# Tuning a minibinder against citrate lyase subunit gamma

The target is citrate lyase subunit gamma from Synergistales.

Target sequence: MIVHSAQAGSDGKSDCFVTVKPAETMEWKYQGRNSQLFATRTDSLIRETLDRYGSPKVCLIVEDFGALPFVIRARVEVALERALKERA

Starting minibinder: SGPVYTEAEYAKMSEKELTEALKTASDKQIKKIVRVLRRRGDPAMQARVFASFGAETDSEAKKAQVQRVYDEVEAEQ

Predicted complex (target, then binder):
Amino acid sequence: MIVHSAQAGSDGKSDCFVTVKPAETMEWKYQGRNSQLFATRTDSLIRETLDRYGSPKVCLIVEDFGALPFVIRARVEVALERALKERA
Amino acid sequence: SGPVYTEAEYAKMSEKELTEALKTASDKQIKKIVRVLRRRGDPAMQARVFASFGAETDSEAKKAQVQRVYDEVEAEQ
Repeated sequence: MIVHSAQAGSDGKSDCFVTVKPAETMEWKYQGRNSQLFATRTDSLIRETLDRYGSPKVCLIVEDFGALPFVIRARVEVALERALKERA
Repeated sequence: SGPVYTEAEYAKMSEKELTEALKTASDKQIKKIVRVLRRRGDPAMQARVFASFGAETDSEAKKAQVQRVYDEVEAEQ
């Protein structure tokens, strides 16, 4: 139930930077230099990933620096794992 | 010209070794690597390997291959 602020990734070449914060609804935003088609596909990937993690009430932002889809997915997964973990 | 690594052998490889292996891997080998990475339960390690592979690989065909096979393994769940 408790959501922590968390992040994953970097602003390096071919990487992305993902931030997650608690929110009242499930929200996400993709920010990238890529074509509208790539942005649509990436938005779907982010939504699918959020749904696999239980559709949590978070604000998740992906800042893309040229990352391939599997990199974006991996960074989103890491950020969500960190944000949703109940570890002491 | 056909490396014969098992999933158990890939599981012993370092992040750097897995990143390099992806650069020349066949579909079958990519599947093994992806399964190993996902089985480890360490999403941070998985992210580092895939990000490093993407940053170090100039071949769009190889990147597309790895992406396709990754998606196939995900669909098995």

All structures and effects described here come from computational prediction, and none has been confirmed by experiment.

## 1. A55L

Predicted affinity decreases with A55L. The mutation puts a larger hydrophobic side chain on binder helix 4, but neither the starting design nor the variant docks reliably, so contacts cannot explain the drop. The starting design remains the baseline.

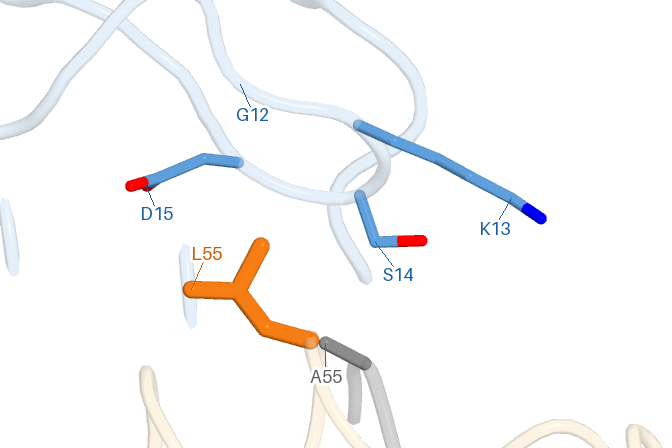
A55L near target G12, K13, S14 and D15, with the old side chain in gray, the new one in orange and target residues in blue. Only one of the repeated predictions is pictured each time, with dashes for its possible hydrogen bonds; the text counts only contacts that most of the models share.

## 2. F50Q

F50Q leaves predicted affinity essentially unchanged and is not kept. An aromatic ring on helix 4 gives way to a polar amide. With the binding mode uncertain both before and after, the result says little about what this position needs.

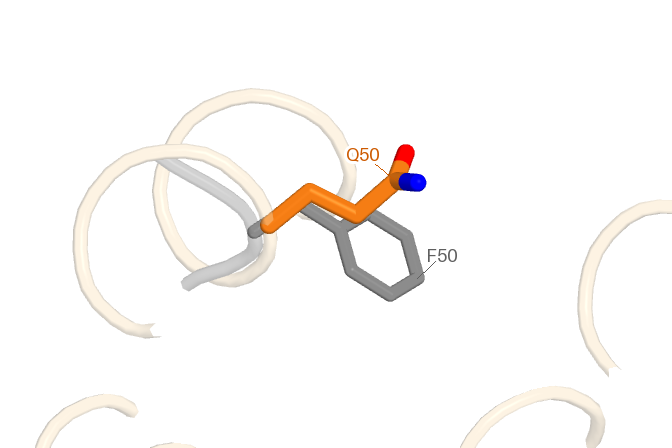
F50Q, with the old binder superimposed on the new pose and no target residue near enough to draw.

## 3. A47I/E74T

With A47I/E74T, predicted affinity decreases. The pair adds branched bulk to helix 4 and removes a negative charge from helix 5. There is still no dependable complex to interpret, and the baseline stays as it is.

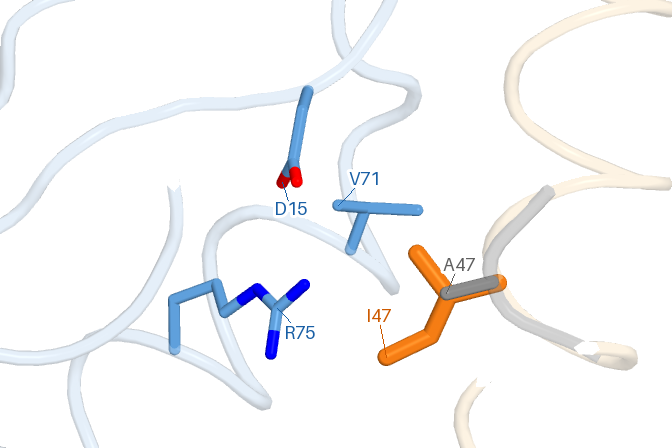
A47I near target D15, V71 and R75, with the old binder superimposed on the new pose.

## 4. R40K/P43K

R40K/P43K increases predicted affinity greatly, and the binder now settles into a defined pose. Its new K43, on helix 4, lies against target E77 and forms a salt bridge with target E81. Lysine suits this acidic stretch of helix because its long chain can rest on the surface while its charged tip reaches a carboxylate.

Binder K40, on helix 3, makes no consistent contact with the target. K43 is therefore the likelier contributor, although this variant does not separate the two. Both mutations enter the baseline.

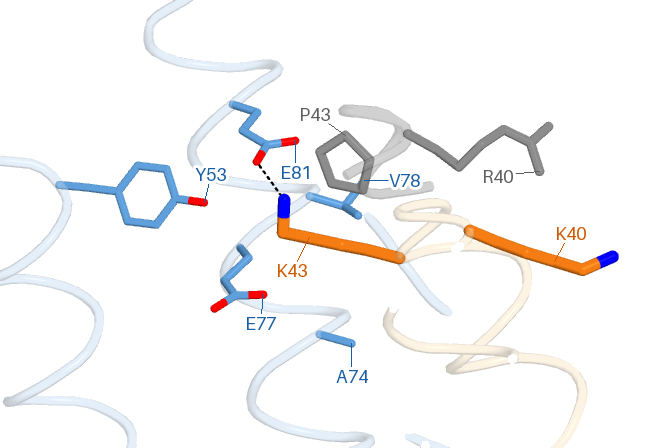
P43K and R40K, shown with target Y53, A74, E77, V78 and E81.

## 5. Q46M

Predicted affinity increases again with Q46M. The glutamine on helix 4 had no lasting contact with the target, whereas methionine grazes target F70 and A74. A flexible, nonpolar side chain plausibly suits these hydrophobic neighbors better than an amide, though such light contact may not be the whole explanation. M46 is carried forward.

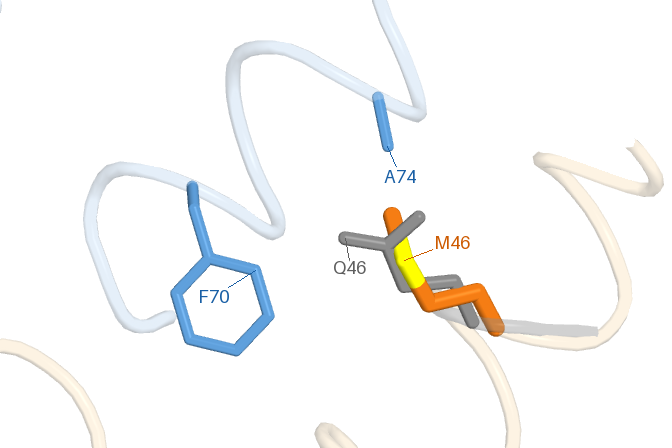
Q46M beside target F70 and A74.

## 6. A44K/A47R/F50I/Y70L

A44K/A47R/F50I/Y70L causes a large decrease in predicted affinity, and the pose becomes uncertain. In the baseline, binder A44 brushes target R75 and V78, binder A47 rests against target R75, and binder F50 and Y70 both press on target F70.

The variant places long, positive side chains beside an arginine while removing aromatic rings from around a phenylalanine. Either change could be costly, and the baseline is retained.

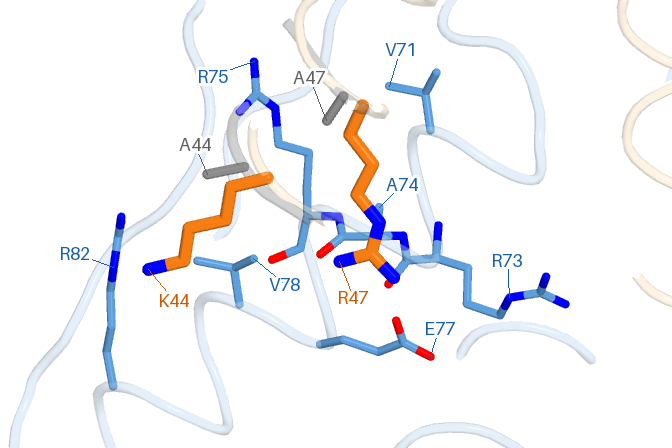
A47R and A44K with target V71, R73, A74, R75, E77, V78 and R82, the variant overlaid on the baseline pose.

## 7. A8E

A8E has no appreciable effect on predicted affinity. The position is on binder helix 1, and neither alanine nor glutamate engages the target from there. The added charge has no partner across the interface, and the mutation is not adopted.

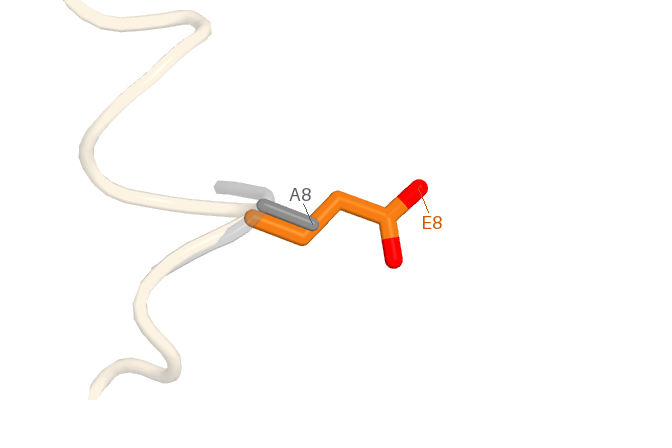
A8E, with no target residue near enough to draw.

## 8. F50R/A51N/Y70F/E74Y

Predicted affinity decreases sharply for F50R/A51N/Y70F/E74Y, which has no reliable binding mode. In the baseline, binder F50 and Y70 lean on target F70, binder A51 sits against target D15, and binder E74 forms a salt bridge with target R73.

The variant brings a charge to a hydrophobic contact, enlarges a small interface residue and removes the acid from an ion pair. Y70F is chemically mild, but its own effect is hidden among the others. None is kept.

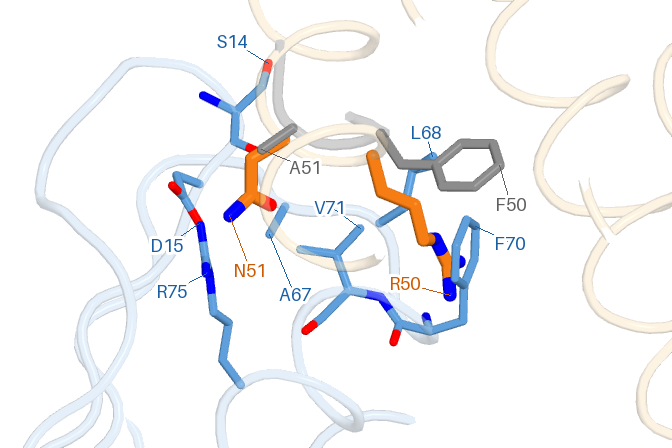
A51N and F50R with target S14, D15, A67, L68, F70, V71 and R75, the variant overlaid on the baseline pose.

## 9. E74Q

E74Q alone produces a large decrease in predicted affinity. The salt bridge from binder helix 5 to target R73 dwindles to a glancing contact. Glutamine is almost the same size as glutamate, so the negative charge appears to be what matters.

Binder R38 also no longer sits close to target R73, but any relief from separating these positive charges fails to compensate. The baseline keeps E74.

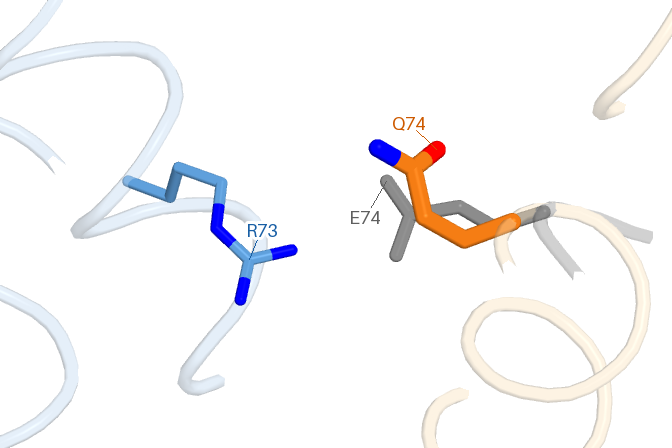
E74Q beside target R73.

## 10. A47Y/A64W

With A47Y/A64W, predicted affinity decreases steeply and the docking becomes unreliable. In the baseline, binder A47 fits against target R75, while binder A64, on helix 5, only skims target L37 and F38. Large aromatic rings may not fit where methyl groups sufficed, though either mutation could be responsible. Both alanines stay.

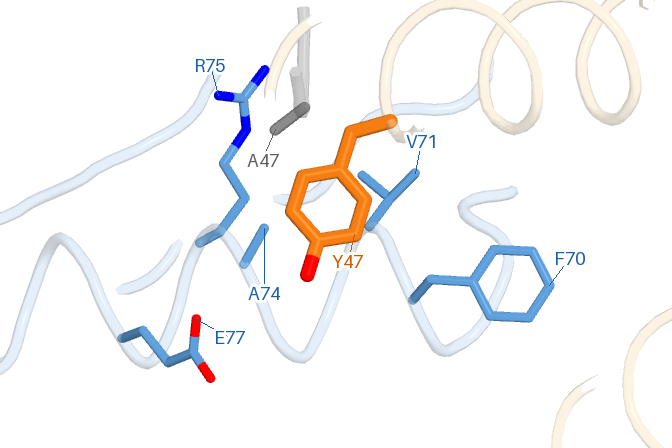
A47Y with target F70, V71, A74, R75 and E77.

## 11. E60R/Y70P

E60R/Y70P brings a large decrease in predicted affinity and is discarded. Binder E60 had only a marginal contact with target L37, whereas binder Y70 lay against target F70, and the variant has no well-defined pose. Proline removes the aromatic ring and lacks the backbone NH needed for regular helical hydrogen bonding. That makes it the more obvious suspect, although the charge reversal at position 60 may contribute.

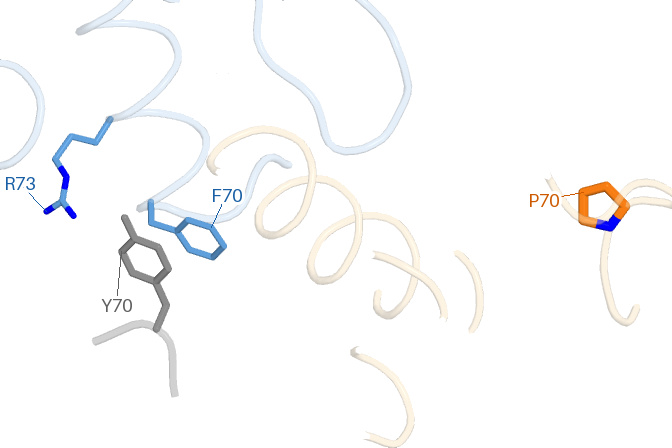
Y70P with target F70 and R73, the variant overlaid on the baseline pose.

## 12. K43E/R48Q/F50M/E60I

Predicted affinity decreases heavily with K43E/R48Q/F50M/E60I, and the placement of the binder becomes uncertain. In the current baseline, binder K43 forms salt bridges with target E77 and E81 and a hydrogen bond to target Y53. Glutamate would face those acids with a charge of the same sign.

Binder F50 also gives up the ring that meets target F70, while binder R48 and E60 had only faint contacts, with target R75 and L37 respectively. The variant cannot apportion the loss and is set aside.

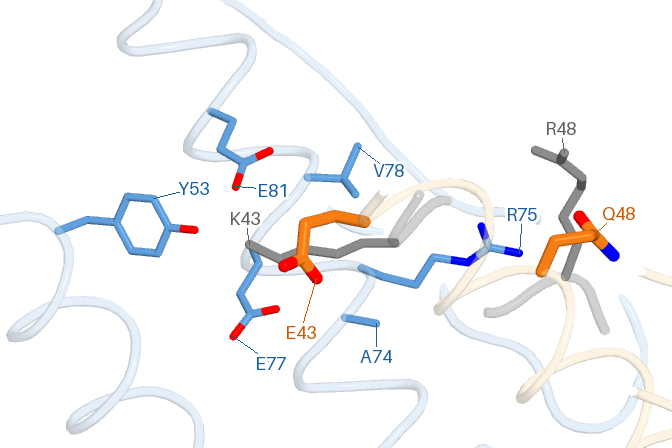
K43E and R48Q with target Y53, A74, R75, E77, V78 and E81.

## 13. K43E

On its own, K43E also decreases predicted affinity by a large margin. This one mutation is enough to unsettle the pose, presumably because attraction to target E77 and E81 turns into repulsion and the hydrogen bond to target Y53 is lost. It could account for the previous result, but it does not show that the other mutations there are harmless. K43 remains in the baseline.

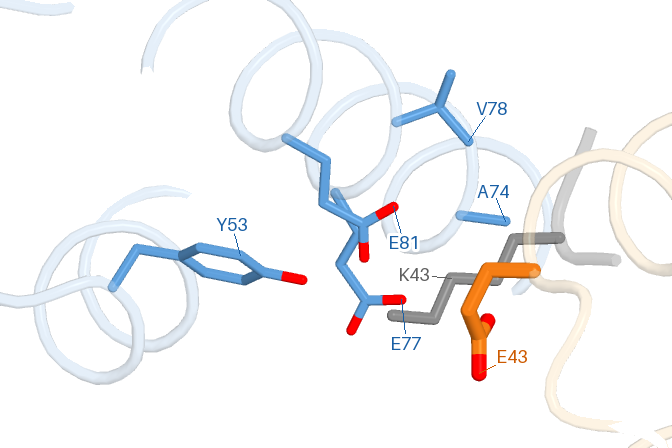
K43E with target Y53, A74, E77, V78 and E81.

## 14. R48D/E56Q/Q65R/E72A

R48D/E56Q/Q65R/E72A increases predicted affinity. On helix 4, binder R48 had only brushed the similarly charged target R75, and D48 now forms a salt bridge with it. Binder positions 56, 65 and 72 have no sustained target contact before or after.

The new ion pair is the most plausible source of the gain, although R48D is not tested alone. The gain comes despite the loss of a hydrogen bond between the backbone of binder A55 and target S14. All four mutations join the baseline.

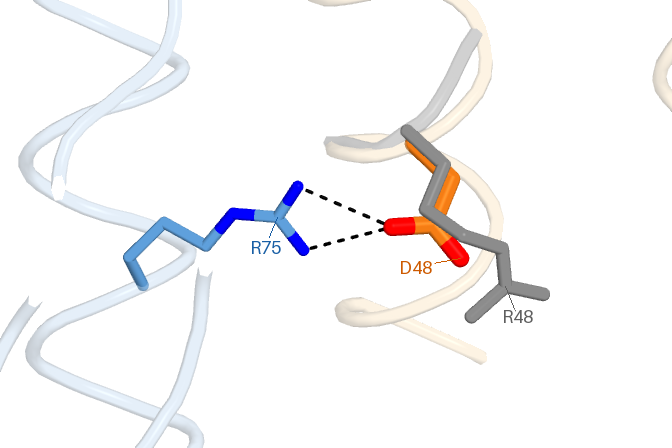
R48D beside target R75.

## 15. A44R/Y70K

A44R/Y70K leads to a large decrease in predicted affinity. Binder A44 now rests on target V78 in the baseline, but arginine makes only fleeting contact with target R75 and V78. Binder K70 still lies against target F70, yet it brings a positive charge close to target R73.

Elsewhere, binder V66 loses its contact with target F70, and binder R38 is no longer near target R73. Looser packing and new repulsion probably combine here, and neither mutation is kept.

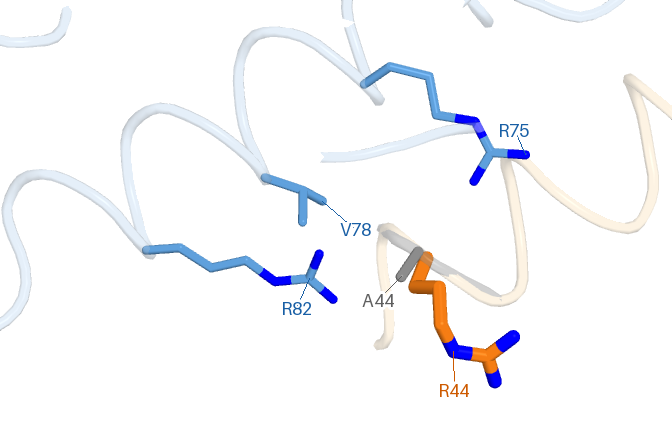
A44R with target R75, V78 and R82.

## 16. D48G/F50Q/A51V/Y70D

For D48G/F50Q/A51V/Y70D, predicted affinity decreases strongly and no dependable pose emerges. Glycine removes the salt bridge to target R75, valine adds bulk where binder A51 meets target D15, and polar side chains replace the binder's F50 and Y70 rings beside target F70.

F50Q made little difference in the starting design, but that design had no defined interface to disrupt. Its share of the present loss is unknown, and the baseline is unchanged.

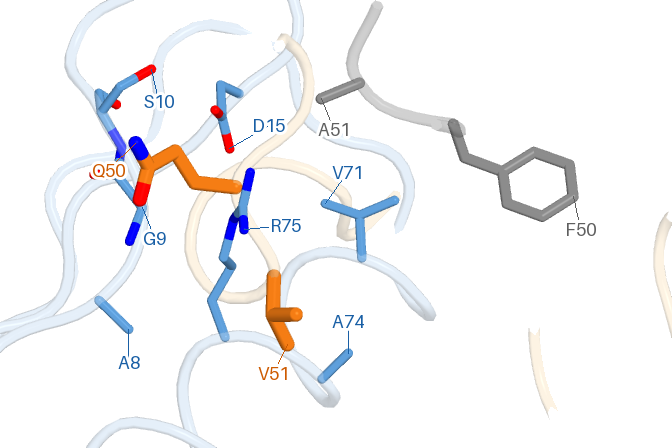
A51V and F50Q with target A8, G9, S10, D15, V71, A74 and R75, the variant overlaid on the baseline pose.

## 17. K43Y/A51P/A55Q/Q67R

Predicted affinity decreases greatly with K43Y/A51P/A55Q/Q67R, and the binding mode is again unresolved. Tyrosine cannot preserve the salt bridge from binder K43 to target E81. Proline may distort helix 4 where binder A51 meets target D15, and glutamine may crowd the contact between binder A55 and target K13.

On helix 5, binder Q67 had nestled against target P69 and F70 and formed a hydrogen bond to the latter's backbone, a geometry arginine may not reproduce. Any of these could contribute, and none is carried forward.

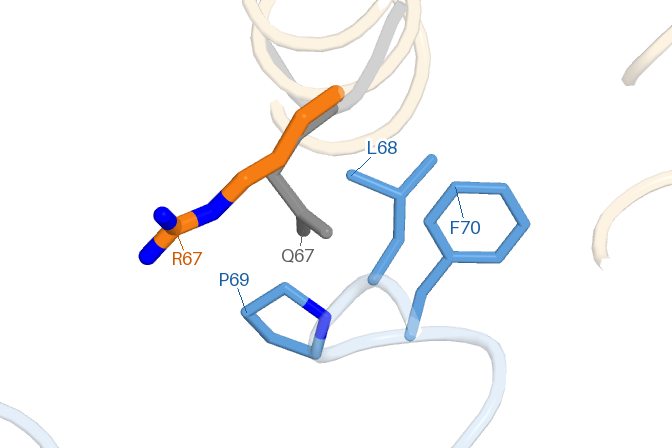
Q67R with target L68, P69 and F70, the variant overlaid on the baseline pose.

## 18. K43Y/F50H

K43Y/F50H results in a large decrease in predicted affinity. Binder Y43 only grazes target A74, E77, V78 and E81, and the salt bridge is gone. Binder H50 maintains contact with target F70, though with a smaller, more polar ring, and binder R38 no longer neighbors target R73.

Loss of the positive charge at position 43 would fit the K43E result, but histidine may share responsibility. The baseline stands.

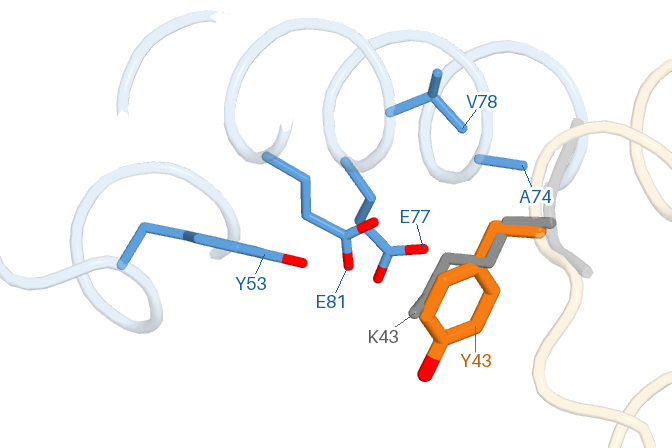
K43Y with target Y53, A74, E77, V78 and E81.

## The final design

The best design overall is variant 14, which carries R40K/P43K/Q46M/R48D/E56Q/Q65R/E72A. Its predicted affinity is far higher than that of the starting design, and its modelled interface is well defined.

Final sequence: SGPVYTEAEYAKMSEKELTEALKTASDKQIKKIVRVLRRKGDKAMMADVFASFGAQTDSEAKKARVQRVYDAVEAEQ

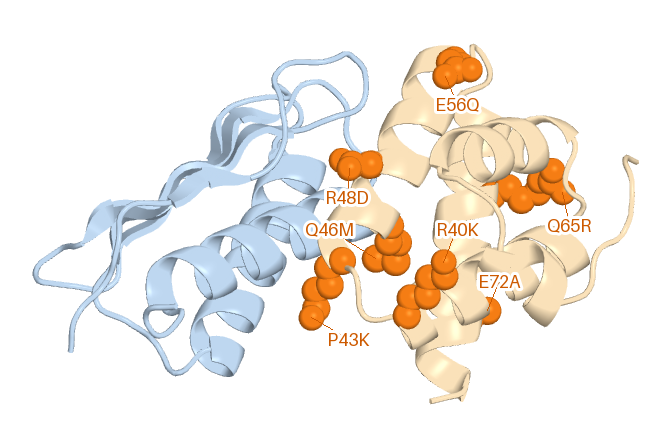
The whole final complex, with the target in pale blue, the binder in pale orange and side chains that differ from the start as orange spheres.

## What this target wants from a binder

The predictions favor binder helices 4 and 5 presenting charges that complement the target's helical face. Binder K43 supplies a positive charge for target E77 and E81, while binder E74 and D48 supply negative charges for target R73 and R75. Single mutations support the roles of K43 and E74, whereas the case for D48 rests on combined variants.

Around target F70, the predictions favor hydrophobic packing from binder F50, V66 and Y70, with binder Q67 adding a hydrogen bond to the target backbone. Methionine is preferred to glutamine at binder position 46, although it makes no firm contact in the final model.

Small residues appear to suit the rest of the interface. Binder A44, A47, A51 and A55 rest on target V78, R75, D15 and K13 respectively, and the backbone of binder G54 forms a hydrogen bond with target S14.

The predictions argue most directly against reversing the charge at binder position 43 or neutralizing it at position 74. More tentatively, since the evidence comes mostly from combined mutations, they disfavor enlarging the interface alanines, replacing the rings around target F70, placing proline within the contacting helices, and adding positive charge beside target R73 or R75.